The target was the epsilon chain of ATP synthase from Gammaproteobacteria, a subunit of the enzyme's central stalk.

Target sequence: MDKCFRLNIVTTETKIYSGDSRKLIVTGVLGELEILYNHTPFLTSLAIGPIWFEDSSGKLNSFIMLGGILEVQPTVSTILGDSVIRADNLDEAAAIEAKANSERIFSKKGSNIDYAKVKNELAVAVAQLRLIRKLKDKR

Starting minibinder, 69 residues: SVEEFIRAFQEVPLGDGVRIRELLVELLPSVRNPEDRPGLRQVFDRFKPNPDALTRAYVEFLQKILERQ

Backbone model:
Amino acid sequence: MDKCFRLNIVTTETKIYSGDSRKLIVTGVLGELEILYNHTPFLTSLAIGPIWFEDSSGKLNSFIMLGGILEVQPTVSTILGDSVIRADNLDEAAAIEAKANSERIFSKKGSNIDYAKVKNELAVAVAQLRLIRKLKDKR
Amino acid sequence: SVEEFIRAFQEVPLGDGVRIRELLVELLPSVRNPEDRPGLRQVFDRFKPNPDALTRAYVEFLQKILERQ
Repeated sequence: MDKCFRLNIVTTETKIYSGDSRKLIVTGVLGELEILYNHTPFLTSLAIGPIWFEDSSGKLNSFIMLGGILEVQPTVSTILGDSVIRADNLDEAAAIEAKANSERIFSKKGSNIDYAKVKNELAVAVAQLRLIRKLKDKR
Repeated sequence: SVEEFIRAFQEVPLGDGVRIRELLVELLPSVRNPEDRPGLRQVFDRFKPNPDALTRAYVEFLQKILERQ
């Protein structure tokens, strides 16, 4: 039985989780990070992407975090975020269309209208499709 | 409420970064409430020059969200 750490996931919209966890997987700005019990302390920004965690009952939970910060301590980890997309709000057809639309904008324009916004929209669509595919694989 | 949290922050030593960060987490839902904005700025301004780097990072993140509104 793996040991648990305390996990707090709080956003401006809601408190998503506060309790024990055996595993947390996040999308960091430099890549995917896996947090287990007694992980060394660190602080990082979170990119737009999936978050997975195992709750106190052993159930795997997931959602899309639209940016945030992660603080890791040996027995407590805290995620602060702004907005999320919950798994039950995922729409594969909409995410495919959003991805295709964002890609069309990049391919047509060399000009700099609002590349930061389009990059974020593409990142959100890609993250949603990645999470949808992982959820289908677990069935 | 934000007013209750402002009073709690007045009693927390500036060097108690763990306690400050715990309270900042509780303030997160209030960041989107326009009526709370002046009180939240007061809290963030007080702790922004904190000696604890983790506390500074929390404050900077919360201020960024507040300013986007």

The site lay across several target strands and their adjoining loops. Target residues V10, L43, I69 and L80 formed a hydrophobic surface, accompanied by polar T12 and the acidic side chains of E71 and D82. The binder covered it with V25 and L28 from helix 2 and L54, Y58, F61 and I65 from helix 4. Its R21 formed a salt bridge with target E71, while its R32 and R68 paired with target D82.

All structures and effects on binding described here came from computation, not measurement. Each round altered the parent, meaning the best design up to that point, and was compared with it.

## Round 1: Y58->E

The replacement Y58->E, in binder helix 4, weakened predicted binding. The tyrosine had rested against target I69, E71 and L80 and made a hydrogen bond to E71. The variant could not be placed reliably, but glutamate probably offered less hydrophobic surface and brought a repelling charge near E71.

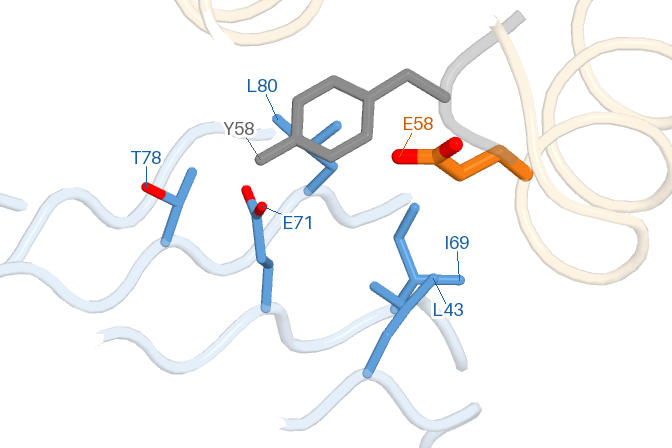
Y58->E is shown with the old side chain in gray, the new one in orange, and target residues including I69, E71 and L80 in blue. The close-ups each come from a single predicted structure, whose polar contacts are dashed; the text follows the consensus of the predictions, so the two can differ.

## Round 2: A57->R

With A57->R, also in helix 4, predicted binding was weaker. The alanine had only grazed target L43 and I69. No dependable model of the new complex emerged, though a long, charged side chain plausibly suited these hydrophobic neighbours poorly.

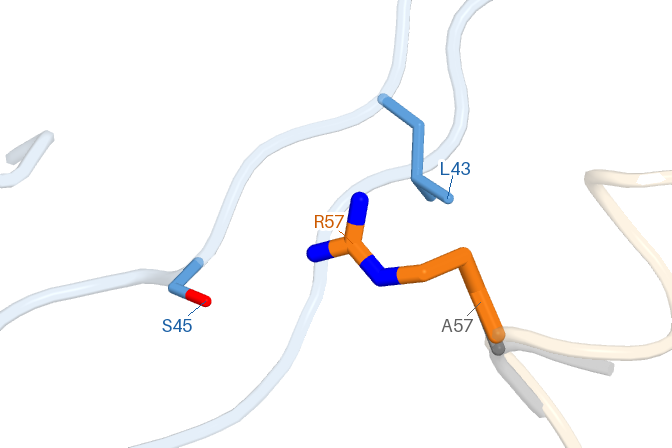
A57->R is shown beside target L43 and S45.

## Round 3: L28->F

In helix 2, L28->F made predicted binding much weaker. The leucine had fitted against target V10, T11, T12 and L80. The variant's position on the target was uncertain, but a reasonable inference was that this space could not accommodate a larger, rigid ring.

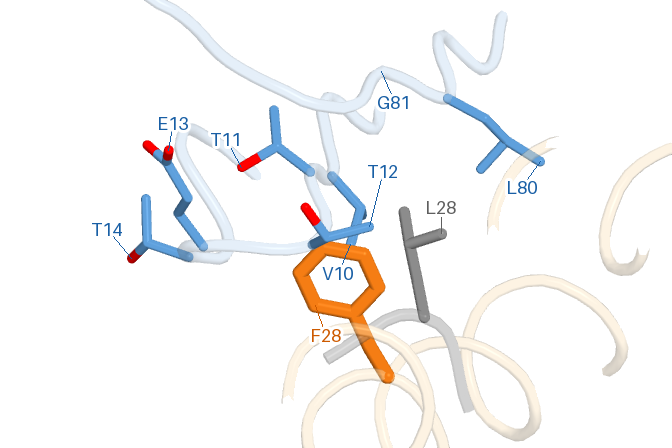
L28->F is laid onto the parent's pose, near target V10, T11, T12 and L80.

## Round 4: Y58->H

The replacement Y58->H gave weaker predicted binding, and no trustworthy bound arrangement was found. Histidine is aromatic but shorter and more polar than tyrosine. It may have been unable to cover target I69 and L80 while also reaching E71.

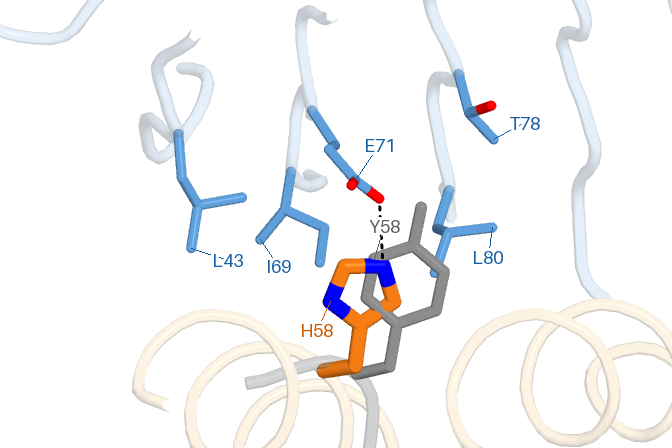
Y58->H is shown with target I69, E71 and L80.

## Round 5: L54->W

After L54->W in helix 4, predicted binding was stronger. Leucine had touched target L43 and E71, and tryptophan kept both contacts while extending to P41 and F42. Its broad indole ring probably buried hydrophobic surface that leucine could not reach. This variant became the parent.

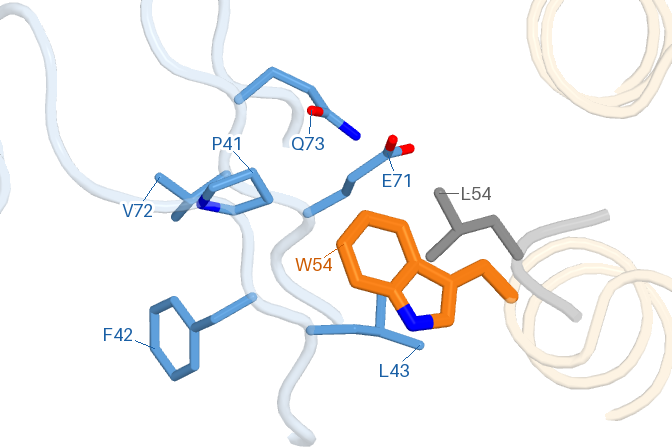
L54->W is shown with target P41, F42, L43 and E71.

## Round 6: A57->L and F61->W

Together, A57->L and F61->W in helix 4 greatly weakened predicted binding. Binder L57 settled against target L43 and I69, while W61 kept the phenylalanine's contacts with target G68, I69, L80 and G81 and added a hydrogen bond to D82. Elsewhere, however, binder V25 and L28 lost target L80, and binder W54 lost target P41. The added bulk may have shifted the binder, although neither replacement could be blamed individually.

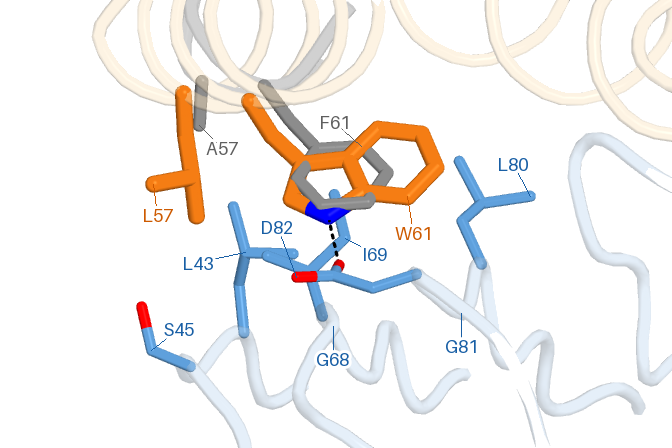
A57->L and F61->W are shown with target L43, I69, L80 and D82.

## Round 7: Y58->F and I65->F

The pair Y58->F and I65->F, both in helix 4, left predicted binding far weaker. The first removed the hydroxyl that had bonded to target E71, and the second enlarged a side chain lying against target T12 and D82. Either could have mattered, and the complex was too uncertain to interpret further.

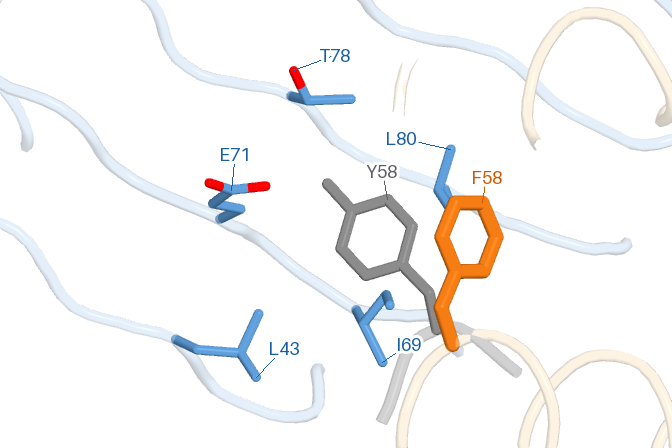
Y58->F is laid onto the parent's pose, near target L43, I69, E71 and L80.

## Round 8: W54->R

The replacement W54->R weakened predicted binding. Arginine formed a salt bridge with target E71 but gave up the tryptophan's contacts with P41, F42 and L43. The new charge pair apparently did not repay the lost hydrophobic packing.

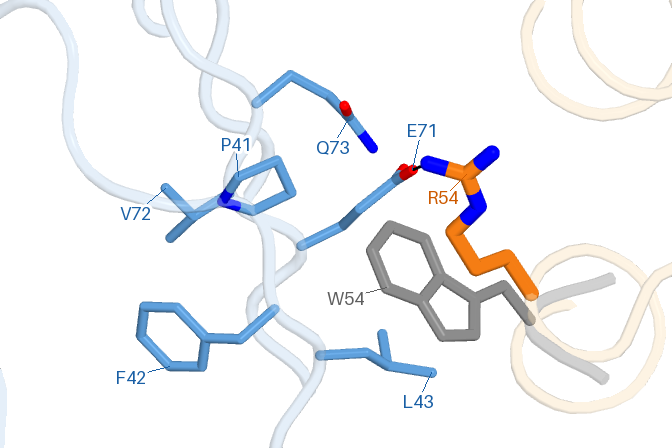
W54->R is shown beside target P41, F42, L43 and E71.

## Round 9: Y58->K

With Y58->K, predicted binding became much weaker. Lysine still touched target E71 and L80 and made a salt bridge to E71, but it no longer reached L43 or I69. As at binder position 54, a complementary charge seemed a poor substitute for a broad ring.

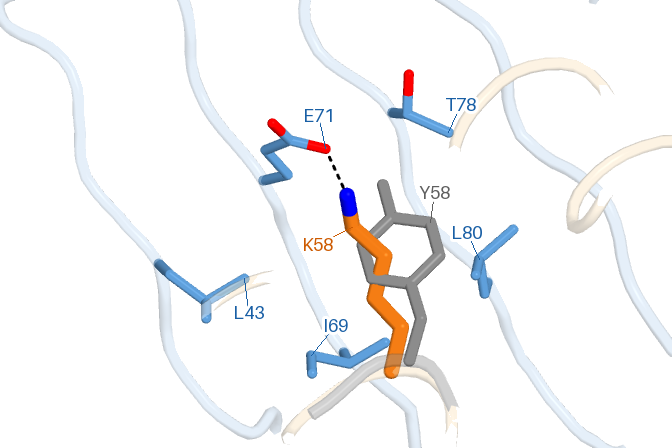
Y58->K is shown with target L43, I69, E71 and L80.

## Round 10: R21->H

R21->H, in helix 2, sharply weakened predicted binding. Arginine had lain against target E71 and formed a salt bridge with it. The variant had no reliable placement, but histidine, being shorter and mostly uncharged at neutral pH, was unlikely to preserve that pairing.

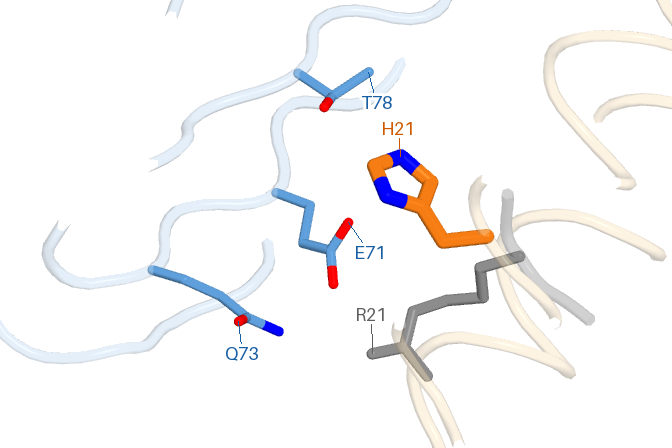
R21->H is shown near target E71, Q73 and T78.

## Round 11: P29->H

The replacement P29->H in helix 2 left predicted binding essentially unchanged. Proline had made only glancing contact with target T11 and T12. Histidine formed a hydrogen bond to the T12 backbone and touched target T14, while binder R32 gained a hydrogen bond to target S83. These bonds may merely have replaced similar ones to water, and the parent was retained.

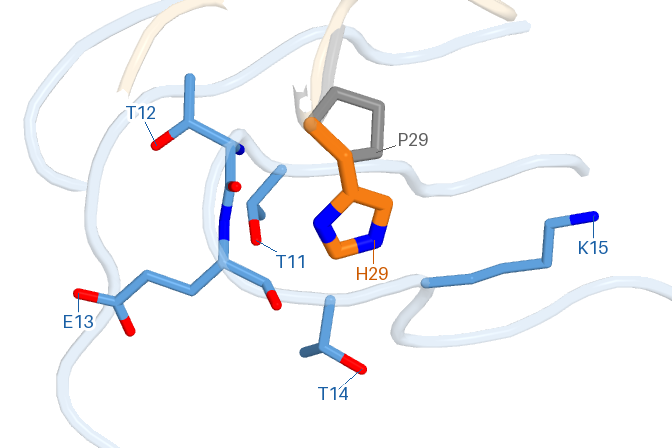
P29->H is shown beside target T11, T12 and T14.

## Round 12: P29->L and Y58->I

Combining P29->L with Y58->I made predicted binding far weaker, and the bound arrangement was unresolved. Isoleucine lacked both the ring and the hydroxyl that tyrosine had presented to target L43, I69, E71 and L80. That loss was a plausible cause, but the effect of leucine near target T11 and T12 could not be separated from it.

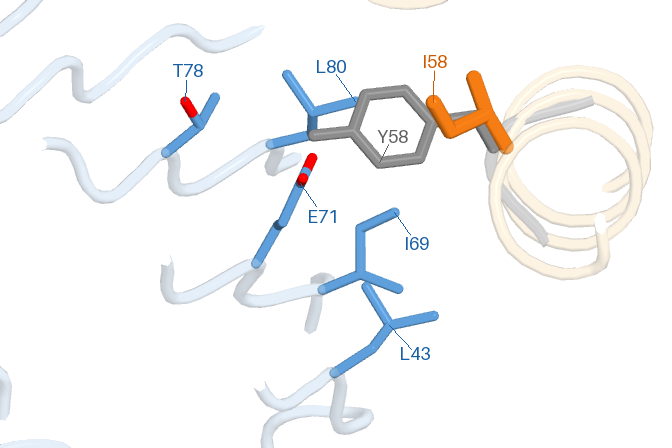
Y58->I is laid onto the parent's pose, with target L43, I69, E71 and L80.

## Round 13: F61->I

Much weaker predicted binding accompanied F61->I. The phenylalanine had covered target G68, I69, L80 and G81. Glycines leave the backbone accessible to a flat ring, and a shorter, branched side chain probably matched that surface badly, although no dependable structure showed this.

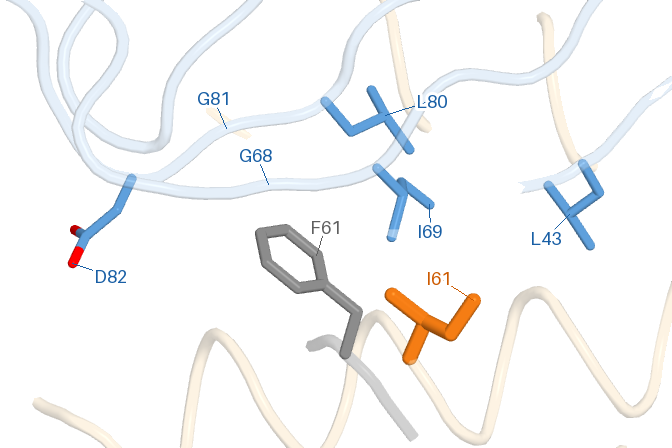
F61->I is shown with target G68, I69, L80 and G81.

## Round 14: W54->Q

With W54->Q, predicted binding was weaker. Glutamine kept only the contact with target E71, abandoning P41, F42 and L43, and binder V25 and L28 also lost touch with target L80. This again suggested that position 54 benefited from a large hydrophobic surface.

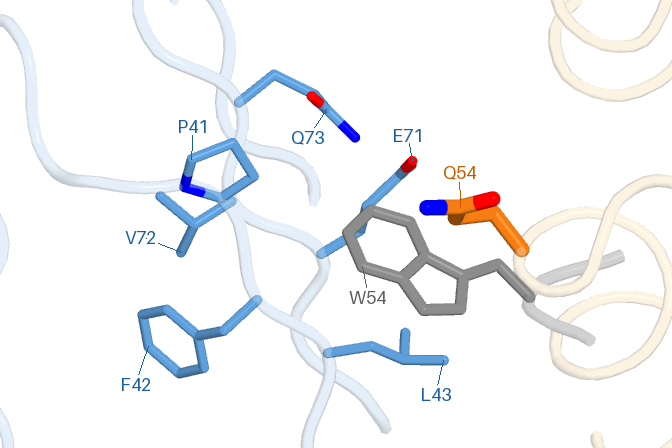
W54->Q is shown near target P41, F42, L43 and E71.

## Round 15: I65->Y

The replacement I65->Y weakened predicted binding. Tyrosine lay against target T12 and D82, just as isoleucine had, so the contacts alone did not explain the difference.

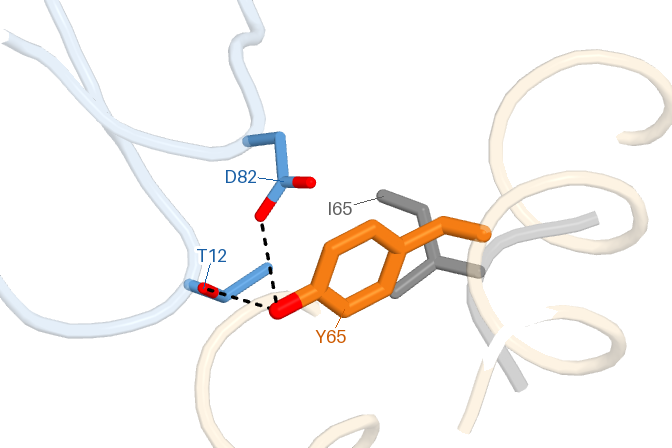
I65->Y is shown with target T12 and D82.

## Round 16: I65->K

At the same position, I65->K also gave weaker predicted binding. Lysine retained the contacts with target T12 and D82 and added a salt bridge to D82. Because binder R32 and R68 already paired with that aspartate, a third positive charge may have offered little, while compact isoleucine perhaps fitted better.

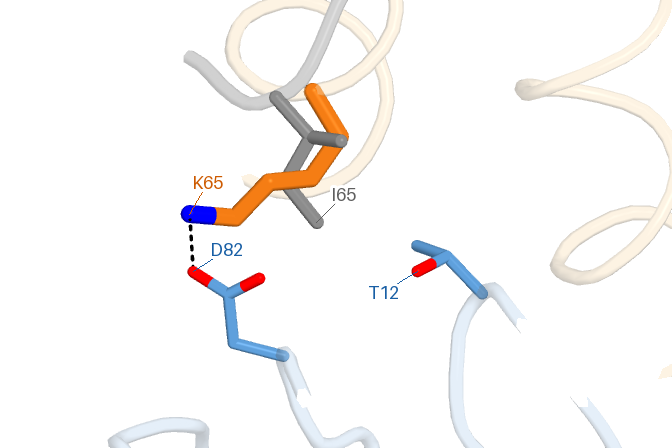
I65->K is shown beside target T12 and D82.

## Round 17: R32->Y

In the loop after helix 2, R32->Y made predicted binding much weaker. Tyrosine still touched target T12 but lost the arginine's hydrogen bond to it and the salt bridge to target D82. Binder V25 and L28 also parted from target L80, suggesting that the arginine had helped seat the neighbouring helix.

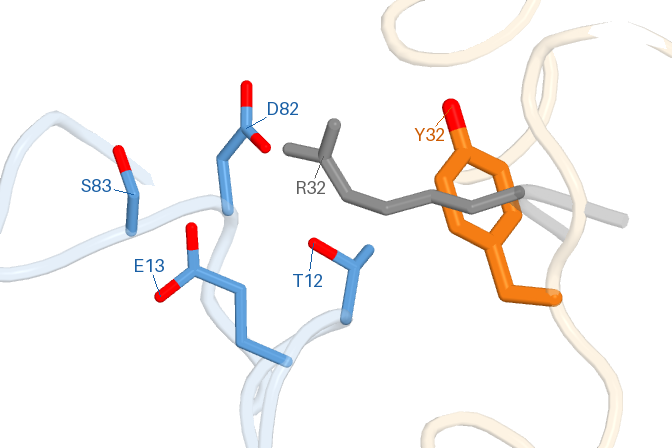
R32->Y is shown with target T12, E13, D82 and S83.

## Round 18: F5->L and F9->A

Made together in helix 1, F5->L and F9->A strengthened predicted binding. Neither position touched the target consistently before or after, so the contacts gave no explanation. An effect on the binder's own packing was possible, but neither replacement could be credited alone. Both were carried into the new parent.

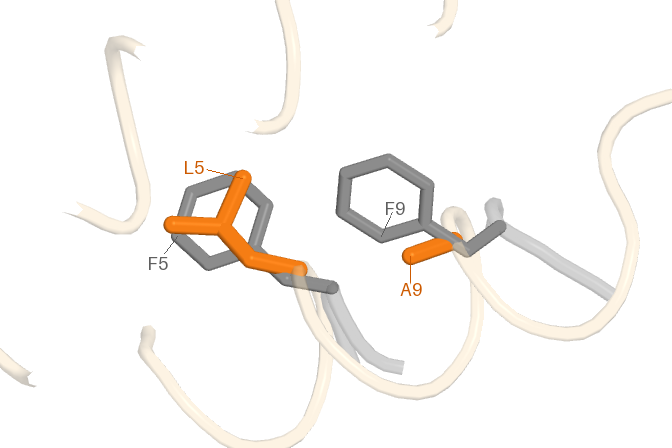
F5->L and F9->A are shown with no target residue close enough to be drawn.

## Round 19: L28->A

With L28->A, predicted binding was stronger. Alanine only brushed target V10, T11, T12 and L80, where leucine had packed, and binder V25 lost its contact with L80. In exchange, binder P29 came to rest on target V10 and T14, and binder V31 on target T12. The smaller side chain probably let this end of helix 2 settle closer, consistent with the poor result for phenylalanine at position 28. The replacement was kept.

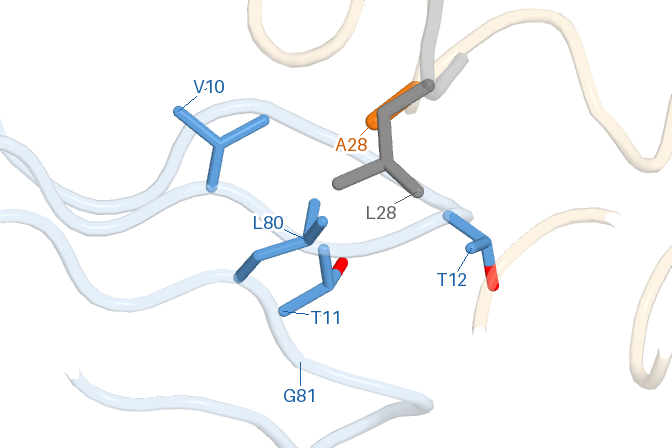
L28->A is shown with target V10, T11, T12 and L80.

## The final design and the target's preferences

The best design carried F5->L, F9->A, L28->A and L54->W. Its predicted binding was much stronger than that of the starting design, and its interface was modelled with confidence.

Final sequence: SVEELIRAAQEVPLGDGVRIRELLVELAPSVRNPEDRPGLRQVFDRFKPNPDAWTRAYVEFLQKILERQ

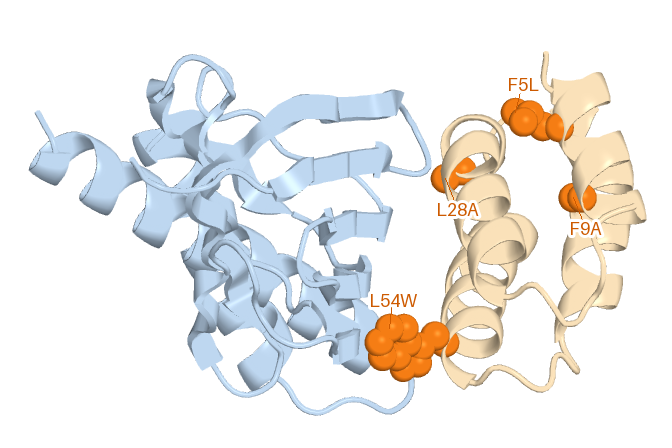
The whole final complex is shown with the target in pale blue, the binder in pale orange, and the side chains that differ from the start as orange spheres.

The predictions favored three aromatic side chains along binder helix 4: tryptophan at 54 reaching target P41, F42 and L43, tyrosine at 58 covering target I69 and L80 while bonding to E71, and phenylalanine at 61 over target G68 and G81. Isoleucine was preferred to tyrosine or lysine at binder position 65. Around this core, the predictions favored arginines at binder positions 21 and 32, paired with target E71 and D82 respectively. Binder R68 also paired with D82, though it was never varied. On helix 2, a small residue at 28 was favored, with binder V25, P29 and V31 supplying the packing.

The predictions argued against a bulky ring at binder position 28, arginine at 57, and enlarging 57 and 61 together. They also disfavored trading the rings at 54 and 58 for charged or smaller polar side chains, even when the trade created a salt bridge.